Side-chain requirements of a minibinder for a SnoaL-like domain

A tyrosine, set between an alanine and a glycine in a short turn joining two strands, was the most distinctive residue of the site. The target was a SnoaL-like domain-containing protein from leotiomyceta, and the binder was a three-helix miniprotein of 69 residues. All structures and binding effects described here, however reasonable they seem, were computed and not measured.

Target sequence: MGSAHPPKEDSIVAFEQVLPELKKTLVHLRHDYNKHEPEYFAAVENLSDHDLVGFSADNFESVRAATSAYGIHLFGKLRIPAMSDPSGPAYVHFRIFIGGGDEPPKLHCIHTEERDDPSGGKTYKAIFTKDDELEWFDT

Starting binder sequence: SDSDFMDFVRELLESWVEEMKKLRDKEERQRAIDFMEDFLRRKYRKHPNVSPEGKKLYEDALKIVKSYQ

Co-folded model of the target and the binder:
């Protein structure tokens, strides 16, 4: 994967093309996870759907690019403006796929993370902090 | 802008070269070559006012991708 950097023209254009789907997907994802796995979205449990998705391209703060045999992958860090604590959970990680030709970019996924904790348990999150780095994720 | 074009091409080409080191399947390697060549040609065509530096980068990037044929 490339180094993380502020998004530039090509990444902003791709982001704007998937933005409506990104907002819809995030709302549906929180709804579905809250049925049985509410830990993933606990940090934003008190936000309305409107506040949850109150972001724009101005909130797209960081991107990493990668290529595969099938196309270009953009991994992005997106600030939720309604989350006021700059040191706390306030970020969504998402992935865009660009398959080439004249095909529009597609939202691949919004990252949901399950990670082993050194204390012996697990952590579950979909809302990240400013210091959480963009990593390769499949889901 | 011309600077953004060049930065994106450099970033993608670097990632693509690293990926080609890992790809062993002949069909996947050919797909990656075809994709990147087509992408570079389309991206360049959409920027008709590219600088001489941008043109040189594009030509060098194509040459690198074609060397994997």
């Amino acid at each position: 994967m490339g180094s993380a950097h502020p998004p530039k023209e090509d990444s902003i254009v791709a982001f704007e093309q998937v933005l409506p789907e990104l907002k819809k997907t995030l709302v549906h994802l929180r709804h579905d996870y809250n049925k049985h796995e509410p830990e993933y979205f606990a940090a934003v449990e008190n936000l309305s759907d409107h506040d949850l998705v109150g972001f724009s391209a101005d909130n797209f703060e960081s991107v990493r690019a990668a290529t595969s045999a099938y196309g270009i992958h953009l991994f992005g860090k997106l600030r939720i403006p309604a989350m006021s604590d700059p040191s706390g959970p306030a970020y969504v990680h998402f992935r865009i796929f660009i398959g080439g030709g004249d095909e529009p970019p597609k939202l691949h996924c919004i990252h949901t993370e399950e990670r082993d904790d050194p204390s012996g348990g697990k952590t579950y999150k979909a809302i990240f902090t400013k210091d959480d780095e963009l990593e390769w994720f499949d889901t | 802008s011309d600077s953004d074009f060049m930065d994106f091409v450099r970033e993608l080409l670097e990632s693509w070269v690293e990926e080609m080191k890992k790809l062993r399947d002949k069909e996947e390697r050919q797909r990656a070559i075809d994709f990147m060549e087509d992408f570079l040609r389309r991206k360049y065509r959409k920027h008709p006012n590219v600088s001489p530096e941008g043109k040189k980068l594009y030509e060098d990037a194509l040459k690198i991708v074609k060397s994997y044929q």

Each round mutated the parent sequence, meaning the best binder up to that point, and was judged against it.

Round 1 combined F5Y and E28D. Binder F5 had no steady contact with the target, while E28, in the second helix, formed a hydrogen bond with the turn's tyrosine, target Y70. The variant was a better predicted binder, and both mutations were kept. Y5 remained off the interface, and D28 rested against target A69. The shorter acid may have fitted the turn better, but neither mutation was tested alone.

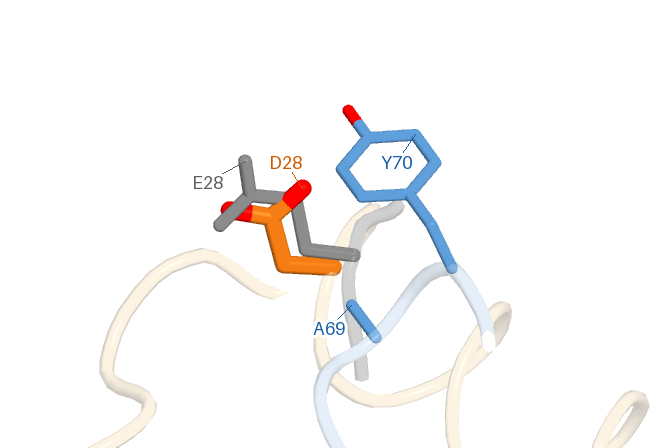
E28D beside target A69 and Y70, with the old side chain in gray, the new one in orange and target residues in blue. Only one of the repeated predictions is pictured each time, with dashes for its possible hydrogen bonds; a bond that most other predictions lack is treated as absent in the text.

Round 2 made the single mutation F8M in the first helix, where the phenylalanine lay against target D10. Predicted binding was far weaker. M8 still touched D10, but binder D4 lost its hydrogen bond to the backbone of target E9, and binder W16 lost its packing against target T67. A rigid ring probably seated the helix in a way that flexible methionine could not.

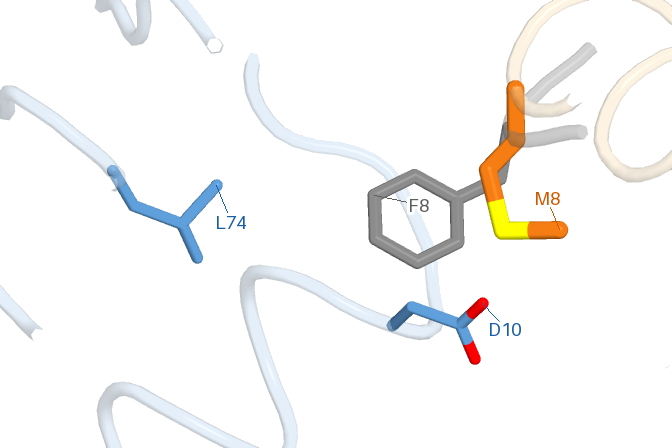
F8M with target D10 and L74.

Round 3 introduced D28W, F35Y and F39W along the second helix. D28 had touched target A69, F35 had covered target G71, I72, G99 and G100, and F39 had met target I72. The variant ranked far worse, and the model could not place it reliably. All three side chains grew, so crowding was a plausible cause, although no single mutation could be blamed.

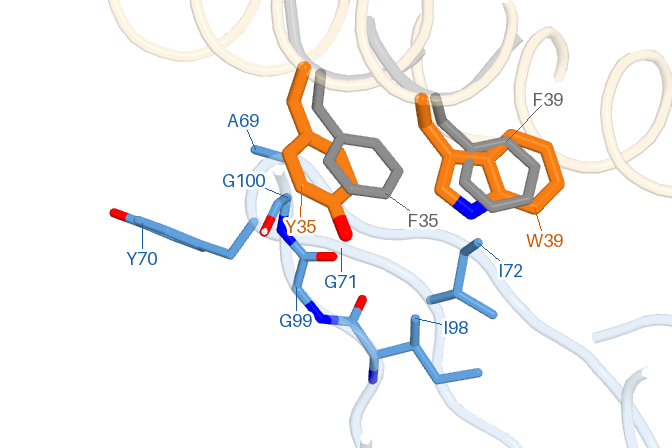
F35Y and F39W, laid onto the parent's pose, with target A69 to I72 and I98 to G100.

In round 4, K43R replaced a second-helix lysine that formed a salt bridge with target D10. Predicted binding was stronger, and the variant became the parent sequence. R43 made the same salt bridge. Its longer reach and broad guanidinium group may have met the carboxylate with better geometry.

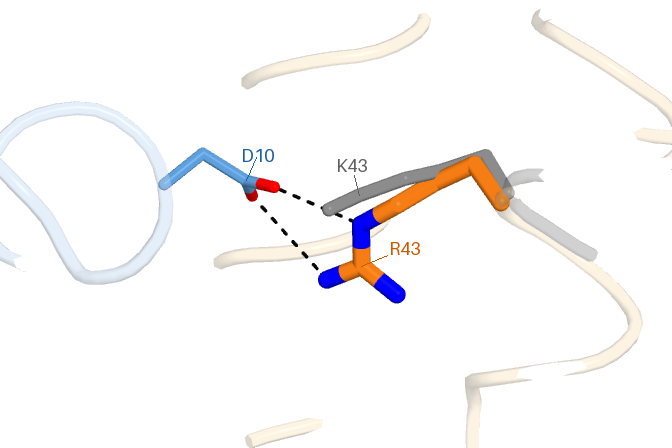
K43R with target D10.

Round 5 brought D4V, F8N and E19K into the first helix. D4 had touched target K8 and E9 and hydrogen-bonded to the E9 backbone, while F8 and E19 had rested on target D10 and S68, respectively. By the model, this variant was far less likely to bind, and no dependable complex emerged. Valine could not make the side-chain hydrogen bond, and the ring at position 8 was again missing. Either loss, or the charge reversal at 19, could have contributed.

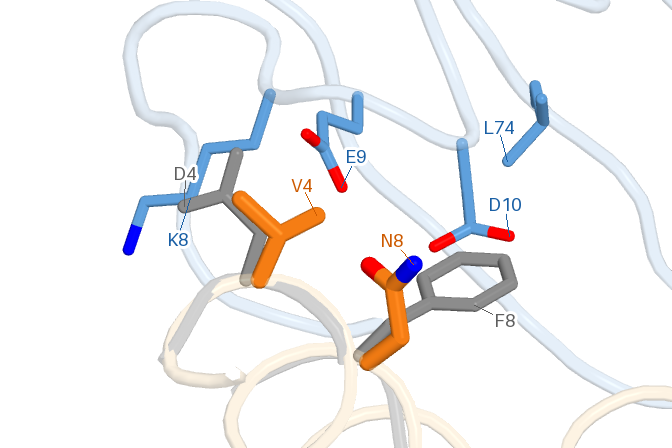
D4V and F8N, laid onto the parent's pose, with target K8, E9, D10 and L74.

Round 6 tested L13F, Q30K and H47R, in the first helix, the second helix and the following loop. None of the original residues touched the target consistently. The variant was a far poorer predicted binder. The new residues also stayed off the interface, yet the binder shifted. Its F8 reached target I72 and its W16 reached target A69, while its S1 and D4 lost contacts with target E9. Altered packing within the binder may have been responsible.

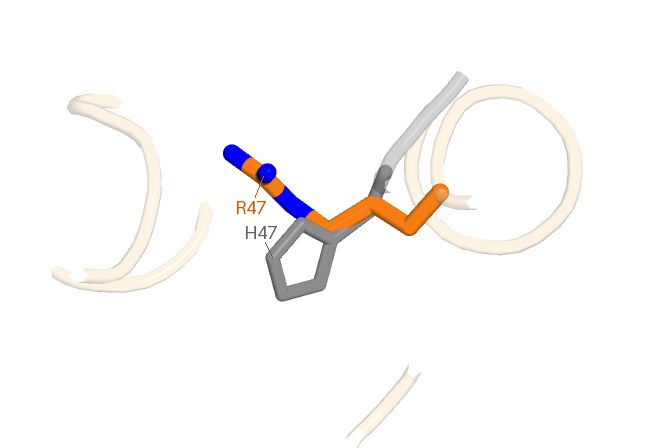
H47R, with the old binder laid onto the new pose and no target residue near enough to draw.

Round 7 made W16F at a first-helix residue whose backbone hydrogen-bonded to target T67. Predicted binding was about the same, and the mutation was not kept. The backbone bond survived, and binder S15 and M36 gained contacts with T67. The larger indole ring therefore appeared dispensable.

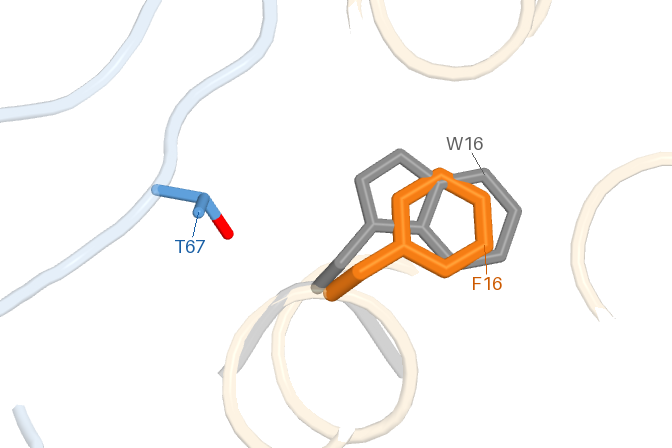
W16F with target T67.

Round 8 paired L12I with the reversion R43K. L12, in the first helix, had touched target T67 and I72, and R43 had paired with target D10. The variant ranked about level with the parent sequence, which was retained. I12 touched only I72, K43 kept the salt bridge, and binder K46 gained one with target D102. Since arginine had earlier outranked lysine, isoleucine may have offset a cost of the reversion.

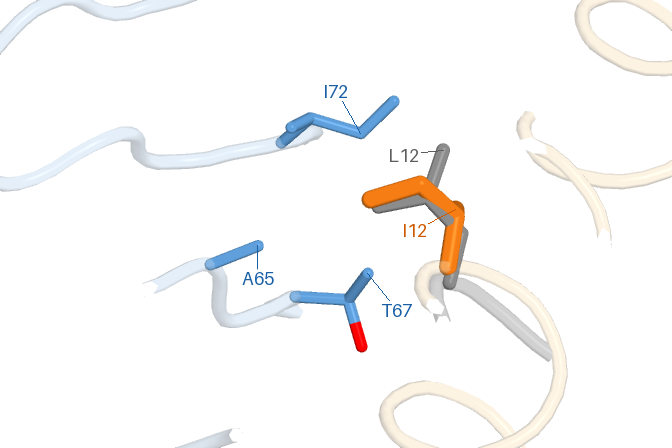
L12I with target A65, T67 and I72.

In round 9, E19T shortened the side chain that lay against target S68. Predicted binding was essentially unchanged, and the parent sequence stood. T19 still touched S68 and formed hydrogen bonds with both the backbone and side chain of target T67, while binder L12 lost contact with T67. The gain and the loss may have cancelled.

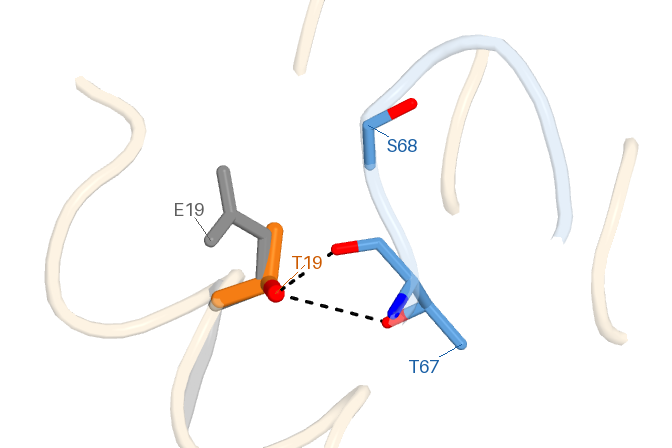
E19T with target T67 and S68.

Round 10 combined L12I, E19T and Y58F. L12 had contacted target T67 and I72, E19 had contacted target S68, and Y58, in the third helix, had no regular target partner. The variant ranked better, and all three mutations were carried forward. I12 lay against I72, T19 again bonded to T67, and binder S15 added a bond from its backbone to T67. F58 stayed off the interface. Isoleucine and threonine may have complemented each other, one serving the nonpolar I72 and the other the polar T67, but an effect of F58 within the binder could not be excluded.

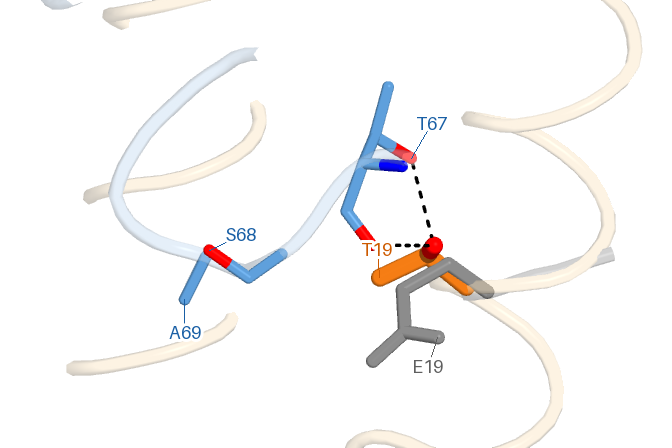
E19T with target T67, S68 and A69.

Round 11 replaced two first-helix acids through D4I and E11V. D4 had engaged target K8 and E9, while E11 had hydrogen-bonded to target H5 and touched target A65. Predicted binding was far weaker, with no trustworthy placement of the binder. Neither branched hydrocarbon side chain could form hydrogen bonds, which suggested that at least one of these polar contacts mattered.

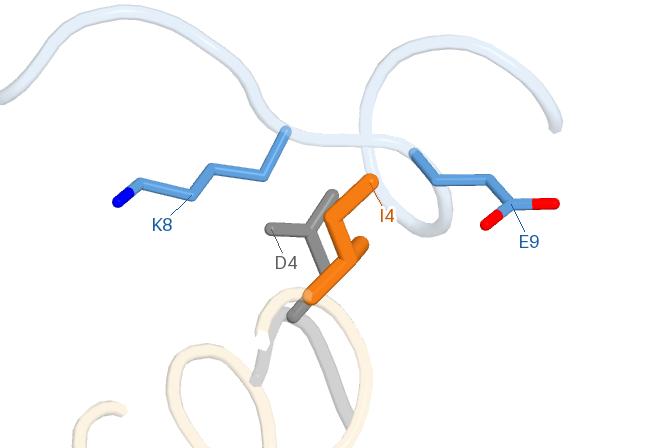
D4I with target K8 and E9.

Round 12 made D4N and K46Q. D4 had bonded to the backbone of target E9 despite lying near its negative side chain, and K46, in the second helix, had only grazed target D102. The variant was a poorer predicted binder. N4 made only marginal contact with target K8 and E9, and Q46 had no steady partner. Any relief of charge repulsion was apparently outweighed by the lost aspartate contacts, although K46Q may have shared the cost.

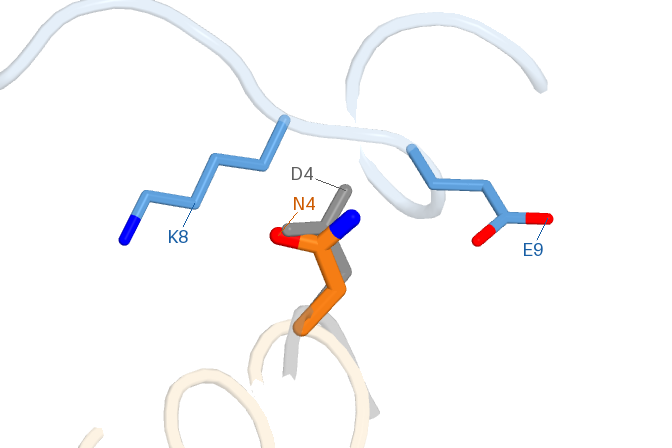
D4N with target K8 and E9.

In round 13, R31M removed the charge from a second-helix residue lying across target A69 and Y70. The variant ranked about the same and was set aside. M31 retained only the Y70 contact, suggesting that a nonpolar chain served about as well as arginine beside the ring.

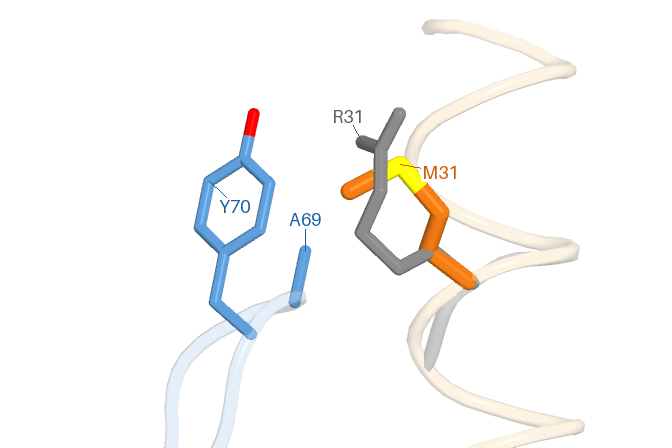
R31M with target A69 and Y70.

Round 14 tested F35V, removing the ring that covered target G71, I72, G99 and G100. By the model, the variant was about as likely to bind, and F35 was retained. V35 touched target Y70 instead. Binder F8 reached target L74, and binder R42 gained contacts with target G101 and D102, adjustments that may have compensated for the smaller side chain.

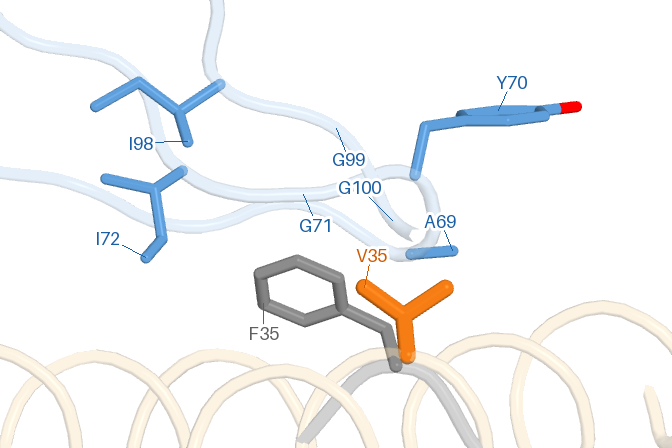
F35V with target A69 to I72 and I98 to G100.

Round 15 introduced S15D in the first helix, where serine touched target A66 and hydrogen-bonded to target T67. Predicted binding hardly changed, so serine stayed. D15 still touched A66 and bonded to T67, though no longer through its own backbone, and it reached the backbone of target M1. Either small polar side chain seemed able to satisfy this strand.

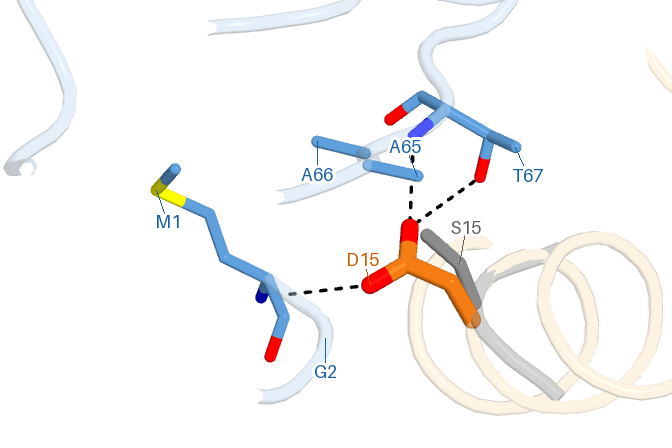
S15D with target M1, G2, A65, A66 and T67.

In round 16, R42F replaced a second-helix arginine that touched target G101 and formed a salt bridge with target D102. The variant was a comparable predicted binder and was not adopted. F42 lay against both residues, binder D38 lost its bond to the G101 backbone, and binder F35 traded target G99 and G100 for T67, A69 and Y70. New packing may have balanced the lost polar contacts.

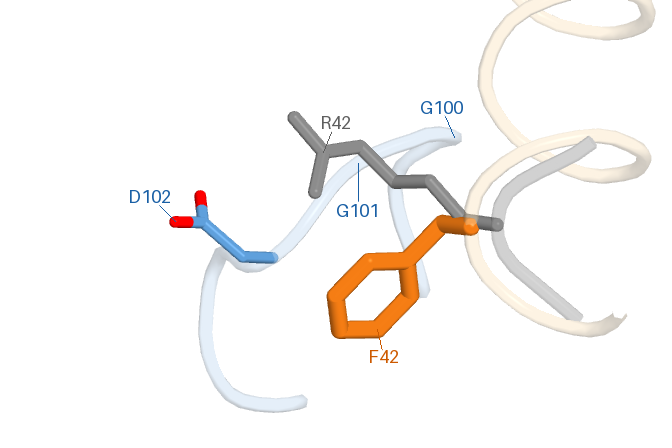
R42F with target G100, G101 and D102.

Round 17 made R31I at the arginine resting on target A69 and Y70. The ranking was about the same, and the parent sequence remained. I31 touched only Y70. Binder D28 exchanged its A69 contact for a hydrogen bond to Y70, and binder F35 also reached that ring. As with methionine, the charge at 31 appeared unnecessary.

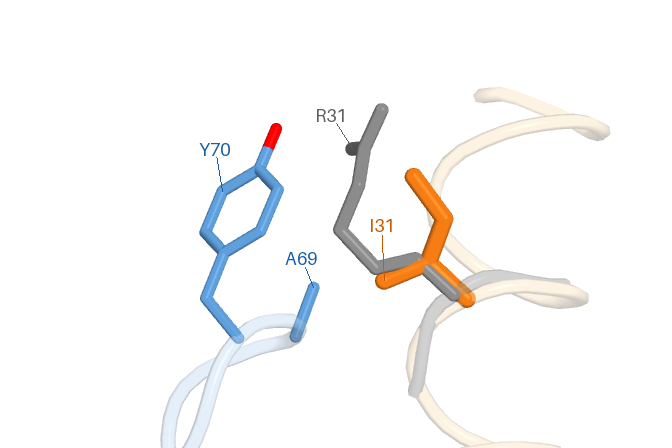
R31I with target A69 and Y70.

Round 18 tested I64T at a third-helix position with no stable target contact. Predicted binding was similar, and the mutation was not kept. T64 also stayed clear of the target, and the fold presumably tolerated its hydroxyl group.

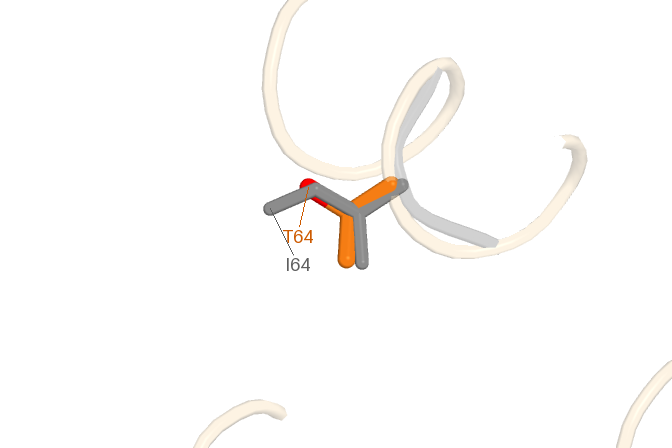
I64T, with no target residue near enough to draw.

The best design overall came from round 10 and carried F5Y, L12I, E19T, E28D, K43R and Y58F. It was a far better predicted binder than the starting sequence, and its interface was modelled with confidence.

Final binder sequence: SDSDYMDFVREILESWVETMKKLRDKEDRQRAIDFMEDFLRRRYRKHPNVSPEGKKLFEDALKIVKSYQ

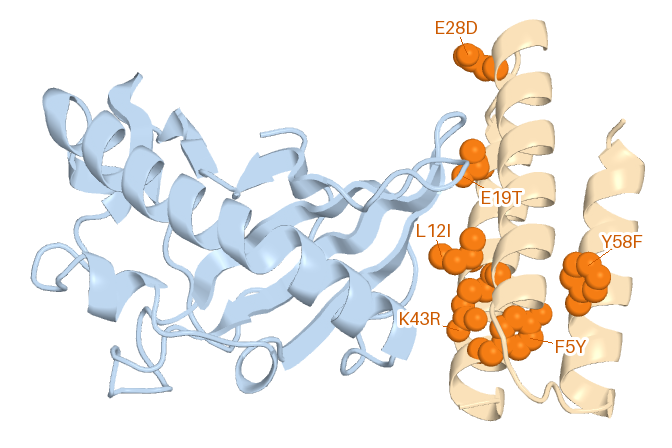
The final complex, with the target in pale blue, the binder in pale orange and side chains that differ from the start as orange spheres.

Taken together, the predictions favored a binder that met target H5 and K8 to D10 with acids at positions 4, 7 and 11, phenylalanine at 8, and arginine rather than lysine at 43. Along the target's strands, they favored small hydrogen-bonding side chains at 15 and 19 facing T67, and nonpolar ones at 12 and 39 facing I72. The gain from binder I12 and T19 appeared only together with F58, and that from D28, beside the target's turn, was seen only alongside Y5.

Other binder positions were more permissive, accepting phenylalanine at 16 or 42, methionine or isoleucine at 31, and valine at 35. The clearest thing to avoid was loss of the ring at 8. On the evidence of combined mutations, the predictions also disfavored removing the acids at 4 and 11, enlarging 28, 35 and 39 at once, and introducing L13F, Q30K and H47R together, even though those three lay outside the interface.